# Reshaping a minibinder against a MarR family regulator

The starting design was a 74-residue helical minibinder, modelled with its first and third helices against the strands and loops of a MarR family transcriptional regulator from Gammaproteobacteria.

Target: MSKPVSQEIFHLMRKVFQMHTATWQKEMPDVTKPQAAVLRTLQECPGIEQVELMSAAVSSKATLAEMLRRLEQRELVYRQLDPEDRRRRFVFLTEQGQQLVNELEPKWEYVDQLFLQQLSQSDQAQLSTLLTKLIHREGR

Starting binder: SARDDMRESIATLRKHVGKELGPYLDELEALLDELDGGASVEDVVRRSEAVVRRMPPKHQRVFFMYVRYLRKDQ

This is the structural model for those sequences.
Amino acid sequence: MSKPVSQEIFHLMRKVFQMHTATWQKEMPDVTKPQAAVLRTLQECPGIEQVELMSAAVSSKATLAEMLRRLEQRELVYRQLDPEDRRRRFVFLTEQGQQLVNELEPKWEYVDQLFLQQLSQSDQAQLSTLLTKLIHREGR
Amino acid sequence: SARDDMRESIATLRKHVGKELGPYLDELEALLDELDGGASVEDVVRRSEAVVRRMPPKHQRVFFMYVRYLRKDQ
């Protein structure tokens, strides 16, 4: 056995992620992290096709569909159909959704900085690079 | 129908986006009324596309699709 579980990279990531989630839930109890990521993506890319939101939410097709249904029921998003192919849906923020994203932005930044302030900007950039390499396993 | 689908899309947008798009949506509805009144589909499409080009970019793609889809109701 080369090292204890407490030093395993994925165990450490799980601990940081769980701490971040707990802090998030205290500061933004009405919106999950995946929901906030979707709402922010819609602010940046209004009218994005629904299937393209899967990467932003880091979710399956079925999980994203359920999330969007709930956001729509809360009147935070709405969808418009491709008239020639009604399976294609384009997603937008409502006025209320835009207001919520605006209110979330400083809280989101605050929660992230509670953890990221432990790292220099150089270390933060390096961490982002290393995580991106893990996501793209083929490396290129 | 294509024109009914477009009216429904306009209604959805009015419900959710507030007043900033109102004038554009009014112009598009007036053009659909002209189509109901017997105006040429090609003329209405061309004029509607001109309206869509003045809308904020985030709404243009969907409305171009609906406007061009009007040709299916010929």

All structures and binding changes here were computed, not measured at the bench.

On binder helix 1, Asp5 formed a salt bridge with target Arg86, Ser9 hydrogen-bonded to target Gln80, and Thr12, Leu13, His16 and Val17 gathered around target Tyr78. On helix 3, Arg61, Val62 and Met65 covered target Phe90, while Tyr66 and Tyr69 leaned on the target loop at Pro83.

## Histidine 16 to arginine, arginine 61 to glutamate

Changing histidine 16 to arginine and arginine 61 to glutamate was predicted to impair binding severely. His16 had touched target Tyr78 and Thr94, and Arg61 had hydrogen-bonded to the backbone of target Gly47. The mutant could not be placed reliably, and neither substitution could be blamed alone.

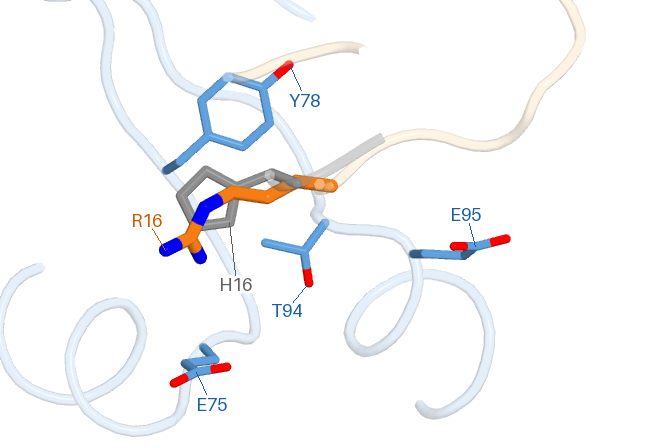
Histidine 16 (gray) to arginine (orange), with target Glu75, Tyr78, Thr94 and Glu95 in blue. The close-ups each come from a single predicted structure, whose polar contacts are dashed; only those that persist from model to model count as bonds in the text.

## Aspartate 5 to serine, tyrosine 69 to lysine

With aspartate 5 changed to serine and tyrosine 69 to lysine, predicted binding weakened. No dependable pose emerged. Losing either the charge facing target Arg86 or the ring against target Pro83 and Glu84 could have been responsible.

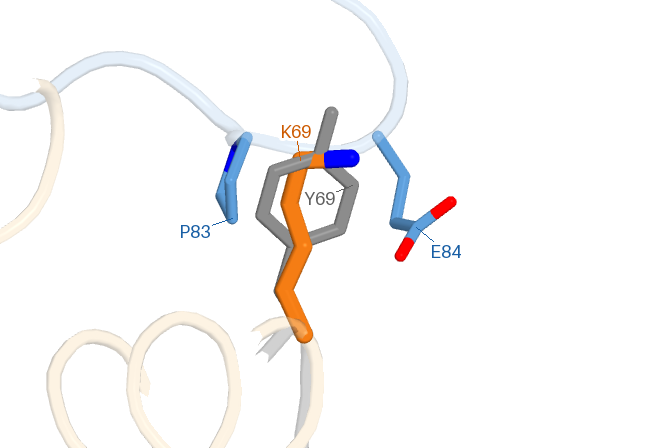
Tyrosine 69 to lysine, beside target Pro83 and Glu84.

## Arginine 61 to asparagine

Carrying arginine 61 to asparagine, the binder formed a weaker modelled interaction than the working design, still the starting sequence. Its placement was uncertain, but asparagine was probably too short to reach target Gly47 while lying along Phe90.

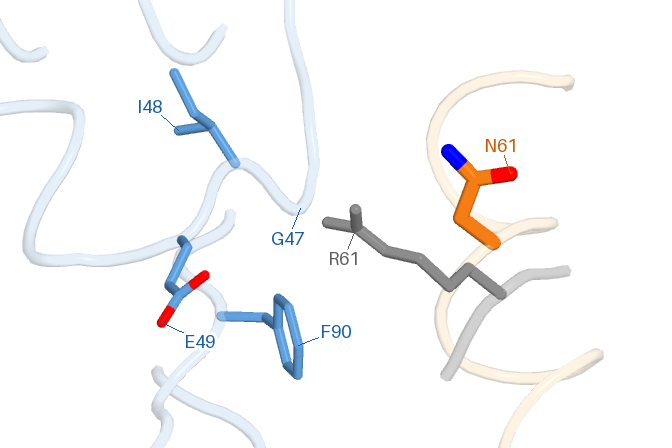
Arginine 61 to asparagine, near target Gly47 and Phe90.

## Histidine 16 to leucine

Against the working design, histidine 16 to leucine lost on predicted binding. The docking was unresolved, though a flat, polar ring may have suited target Tyr78 and Thr94 better than a branched hydrocarbon.

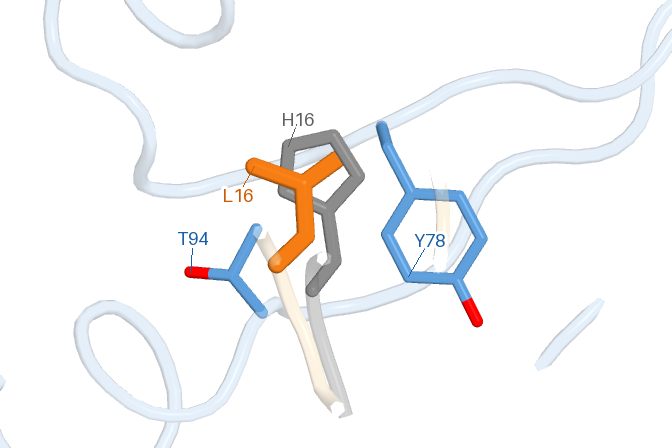
Histidine 16 to leucine, with target Tyr78 and Thr94.

## Arginine 61 to lysine, tyrosine 66 to tryptophan

Together, arginine 61 to lysine and tyrosine 66 to tryptophan were a large improvement for computed binding, and this mutant became the working design. Lys61 stayed against target Phe90 but gave up the bond to Gly47. Trp66, like tyrosine, hydrogen-bonded to the backbone of target Leu81 and rested on Pro83, perhaps covering the proline better with its broader ring.

Elsewhere, binder Lys72 gained a salt bridge to target Glu84, while binder Ser9 lost its bonds to target Gln80 and binder Thr12 left target Tyr78. The credit could not be divided between the substitutions.

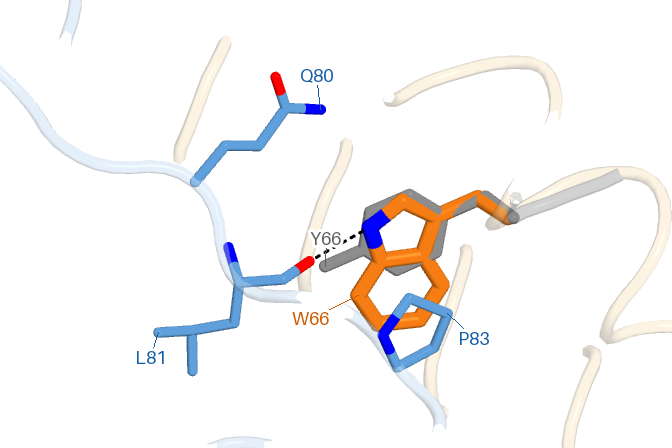
Tyrosine 66 to tryptophan, with target Gln80, Leu81 and Pro83.

## Lysine 58 to arginine, tryptophan 66 to arginine

Changing both lysine 58 and tryptophan 66 to arginine was expected to impair binding sharply. Lys58 had rested on target Pro46, and Trp66 on target Pro83. Removing the aromatic ring was a plausible cost, but there was no trustworthy complex to inspect.

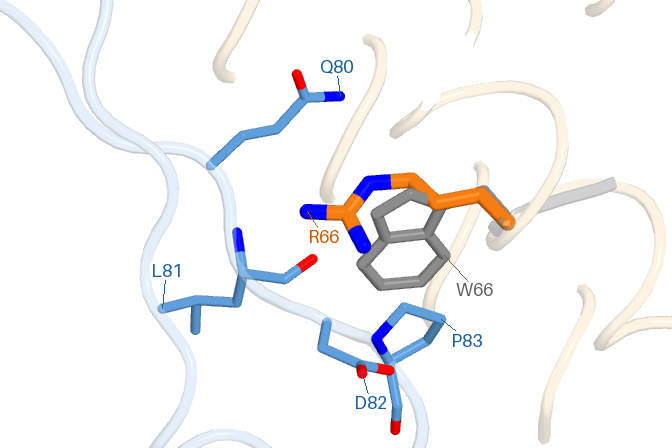
Tryptophan 66 to arginine, overlaid on the earlier design's pose, with target Gln80 through Pro83.

## Lysine 58 to arginine

When lysine 58 to arginine was introduced alone, predicted binding weakened. Contact with target Pro46 persisted and binder Val62 picked up target Phe92, so the contacts did not explain the loss. The drop was smaller than for the preceding pair, suggesting that Arg66 had done additional harm.

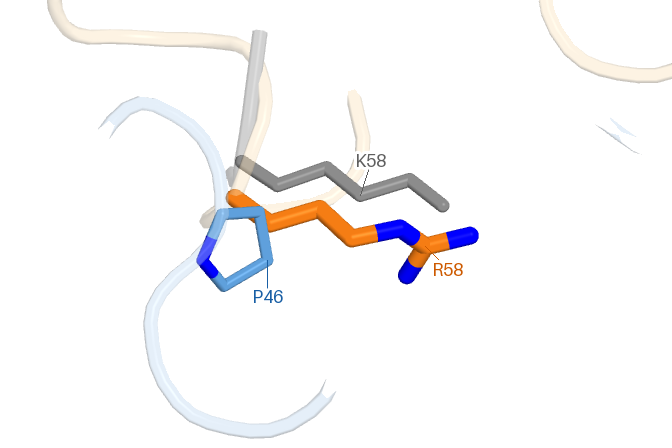
Lysine 58 to arginine, beside target Pro46.

## Leucine 13 and lysine 19 to phenylalanine

With leucine 13 and lysine 19 both changed to phenylalanine, the modelled interaction was much weaker than the working design's. Phe13 kept leucine's contacts with target Tyr78 and Gln80 and added Phe92, while position 19 traded packing against target Glu95 for a backbone hydrogen bond. Despite other new contacts, binder Trp66 lost its bond to target Leu81. The added bulk may have shifted how the helices sat.

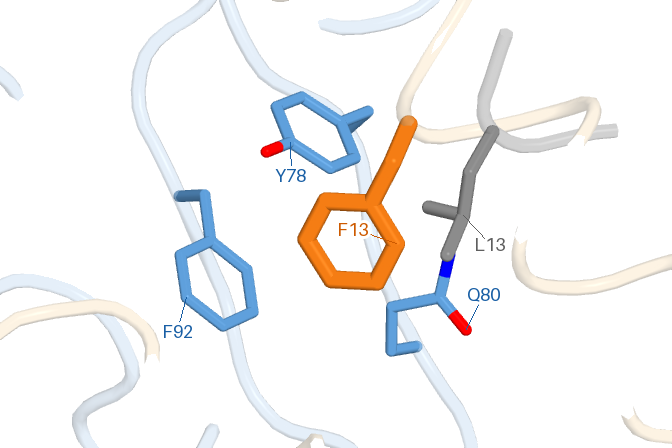
Leucine 13 to phenylalanine, among target Tyr78, Gln80 and Phe92.

## Aspartate 4 to glutamate, tryptophan 66 to arginine

Aspartate 4 to glutamate with tryptophan 66 to arginine was a major setback for predicted binding. The pose was again uncertain. Since Asp4 had made no steady target contact, suspicion fell on replacing the indole against target Pro83 with a flexible, charged chain.

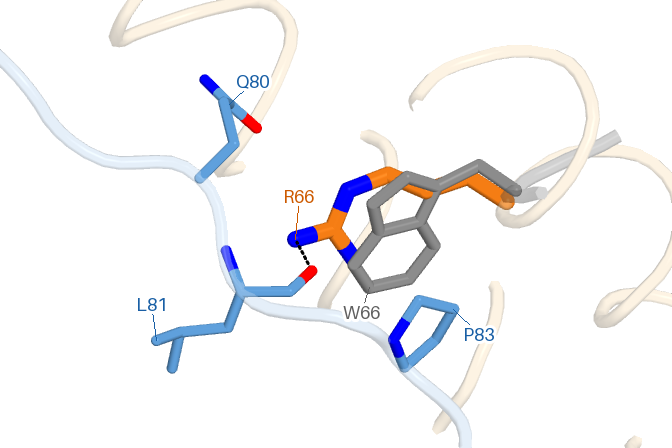
Tryptophan 66 to arginine, near target Gln80, Leu81 and Pro83.

## Lysine 58 to phenylalanine

Lysine 58 to phenylalanine was predicted to impair binding greatly. The ring still met target Pro46, and binder Ser9 regained a hydrogen bond to target Gln80. Nothing in these contacts accounted for the loss.

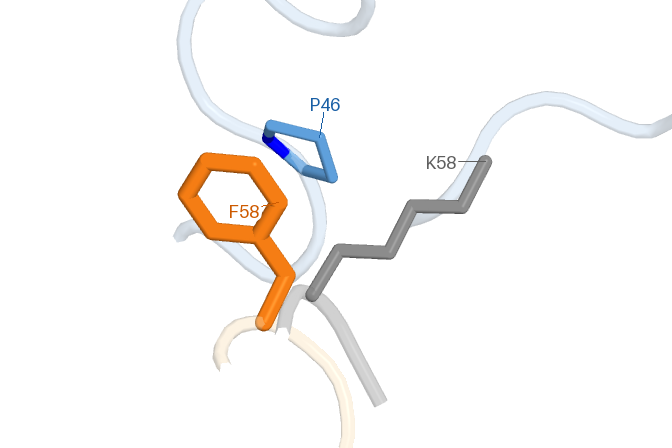
Lysine 58 to phenylalanine, beside target Pro46.

## Lysine 61 to methionine

Once lysine 61 was changed to methionine, computed binding weakened. Both side chains lay against target Phe90, and binder Tyr69 gained a hydrogen bond to target Arg86. Taken with the asparagine result, this suggested that both length and positive charge mattered here, although no salt bridge supported that reading.

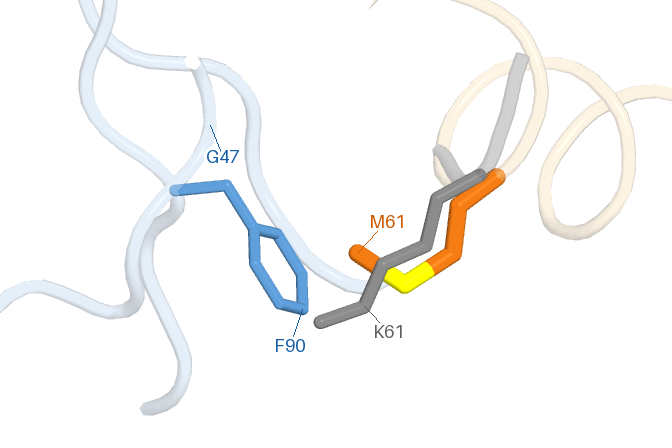
Lysine 61 to methionine, with target Gly47 and Phe90.

## Lysine 19 to arginine

Carrying lysine 19 to arginine, the binder roughly matched the working design in predicted binding. Either long, basic side chain could lie against target Glu95. Binder Met65 lost contact with target Asp82 at no evident cost. Lysine was retained.

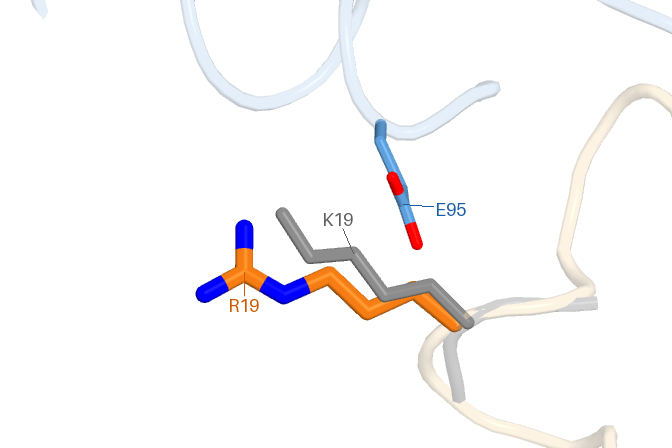
Lysine 19 to arginine, beside target Glu95.

## Leucine 13 to valine

Against the working design, leucine 13 to valine won on predicted binding and was carried forward. Valine kept contact with target Gln80 but let go of Tyr78. Binder Ser9 recovered a hydrogen bond to target Gln80, binder His16 regained its main-chain bond to target Glu95, and binder Val17 reached target Thr94. The smaller side chain probably let helix 1 settle closer.

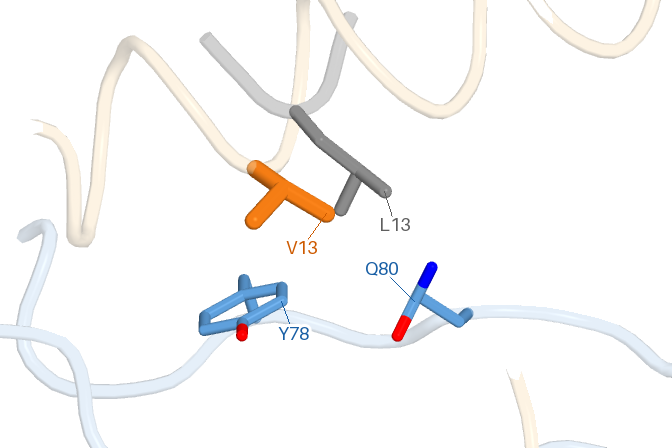
Leucine 13 to valine, with target Tyr78 and Gln80.

## Aspartate 5 to methionine, valine 62 to serine

Aspartate 5 to methionine with valine 62 to serine was a large setback for modelled binding. Met5 only grazed target Arg86, where aspartate had formed a salt bridge. Ser62 hydrogen-bonded to target Gln80 but surrendered valine's packing against target Phe90 and Phe92. The bridge from binder Lys72 to target Glu84 also disappeared. Either substitution could have driven the loss.

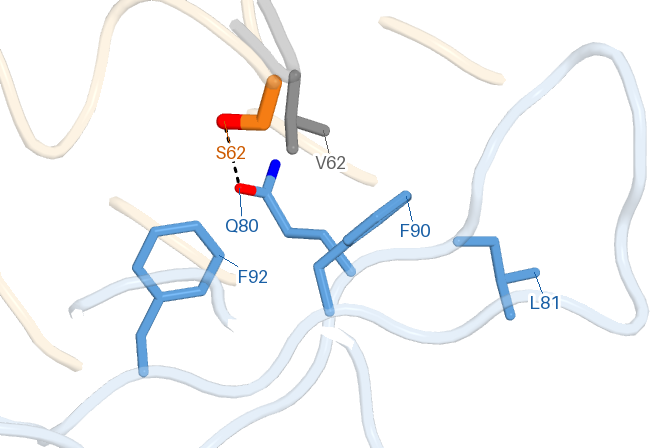
Valine 62 to serine, among target Gln80, Leu81, Phe90 and Phe92.

## Valine 13 to isoleucine, tyrosine 69 to glycine

Changing valine 13 to isoleucine and tyrosine 69 to glycine was predicted to impair binding badly. No convincing arrangement was found. Glycine removed the ring against target Pro83 and Glu84 and may have loosened helix 3, while isoleucine may have crowded target Gln80.

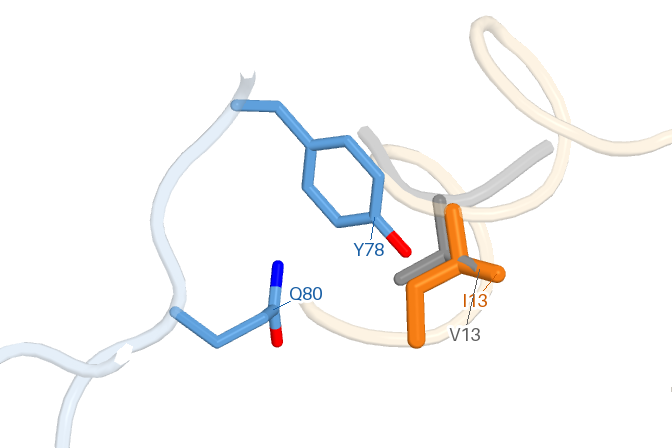
Valine 13 to isoleucine, near target Tyr78 and Gln80.

## Lysine 19 to arginine, methionine 65 to leucine

With lysine 19 changed to arginine and methionine 65 to leucine, predicted binding stayed about the same. Arg19 preserved the packing and backbone bond with target Glu95, and Leu65 offered a similar hydrophobic surface to target Pro83 and Phe90. Neither was kept.

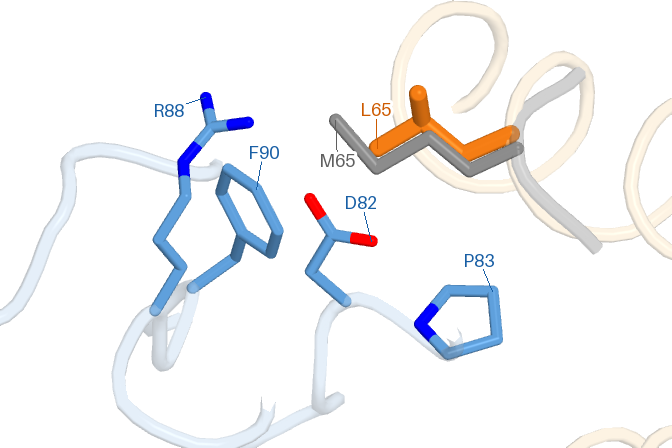
Methionine 65 to leucine, with target Asp82, Pro83, Arg88 and Phe90.

## Leucine 13 to valine, arginine 61 to lysine and tyrosine 66 to tryptophan

The best design carried these three substitutions. It had a confidently modelled interface and was predicted to bind far better than the start.

Final binder: SARDDMRESIATVRKHVGKELGPYLDELEALLDELDGGASVEDVVRRSEAVVRRMPPKHQKVFFMWVRYLRKDQ

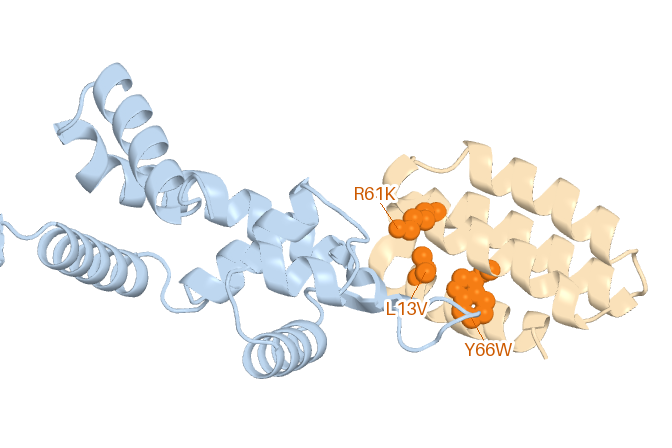
The final complex, with the target pale blue, the binder pale orange, and the substituted Val13, Lys61 and Trp66 as orange spheres.

The predictions favored a hydrophobic face on binder helix 3: valine at 62 against target Phe90 and Phe92, methionine or leucine at 65, and tryptophan at 66 and tyrosine at 69 around target Pro83. Lysine fared best at 58 and 61, although its advantage over arginine at 61 was never separated from the effect of Trp66.

On helix 1, they favored compact valine at 13 beside target Gln80, histidine at 16 against target Tyr78 and Thr94, and lysine or arginine at 19 beside target Glu95. Salt bridges from binder Asp5 and Lys72 to target Arg86 and Glu84, respectively, completed the interface.

The clearest binder substitutions to avoid were leucine at 16, arginine or phenylalanine at 58, and asparagine or methionine at 61. Paired substitutions also argued, less directly, against phenylalanine at 13 or 19, glutamate at 61, serine at 62, and removing the charge at 5 or the rings at 66 and 69. Extra contacts alone did not reliably signal better predicted binding.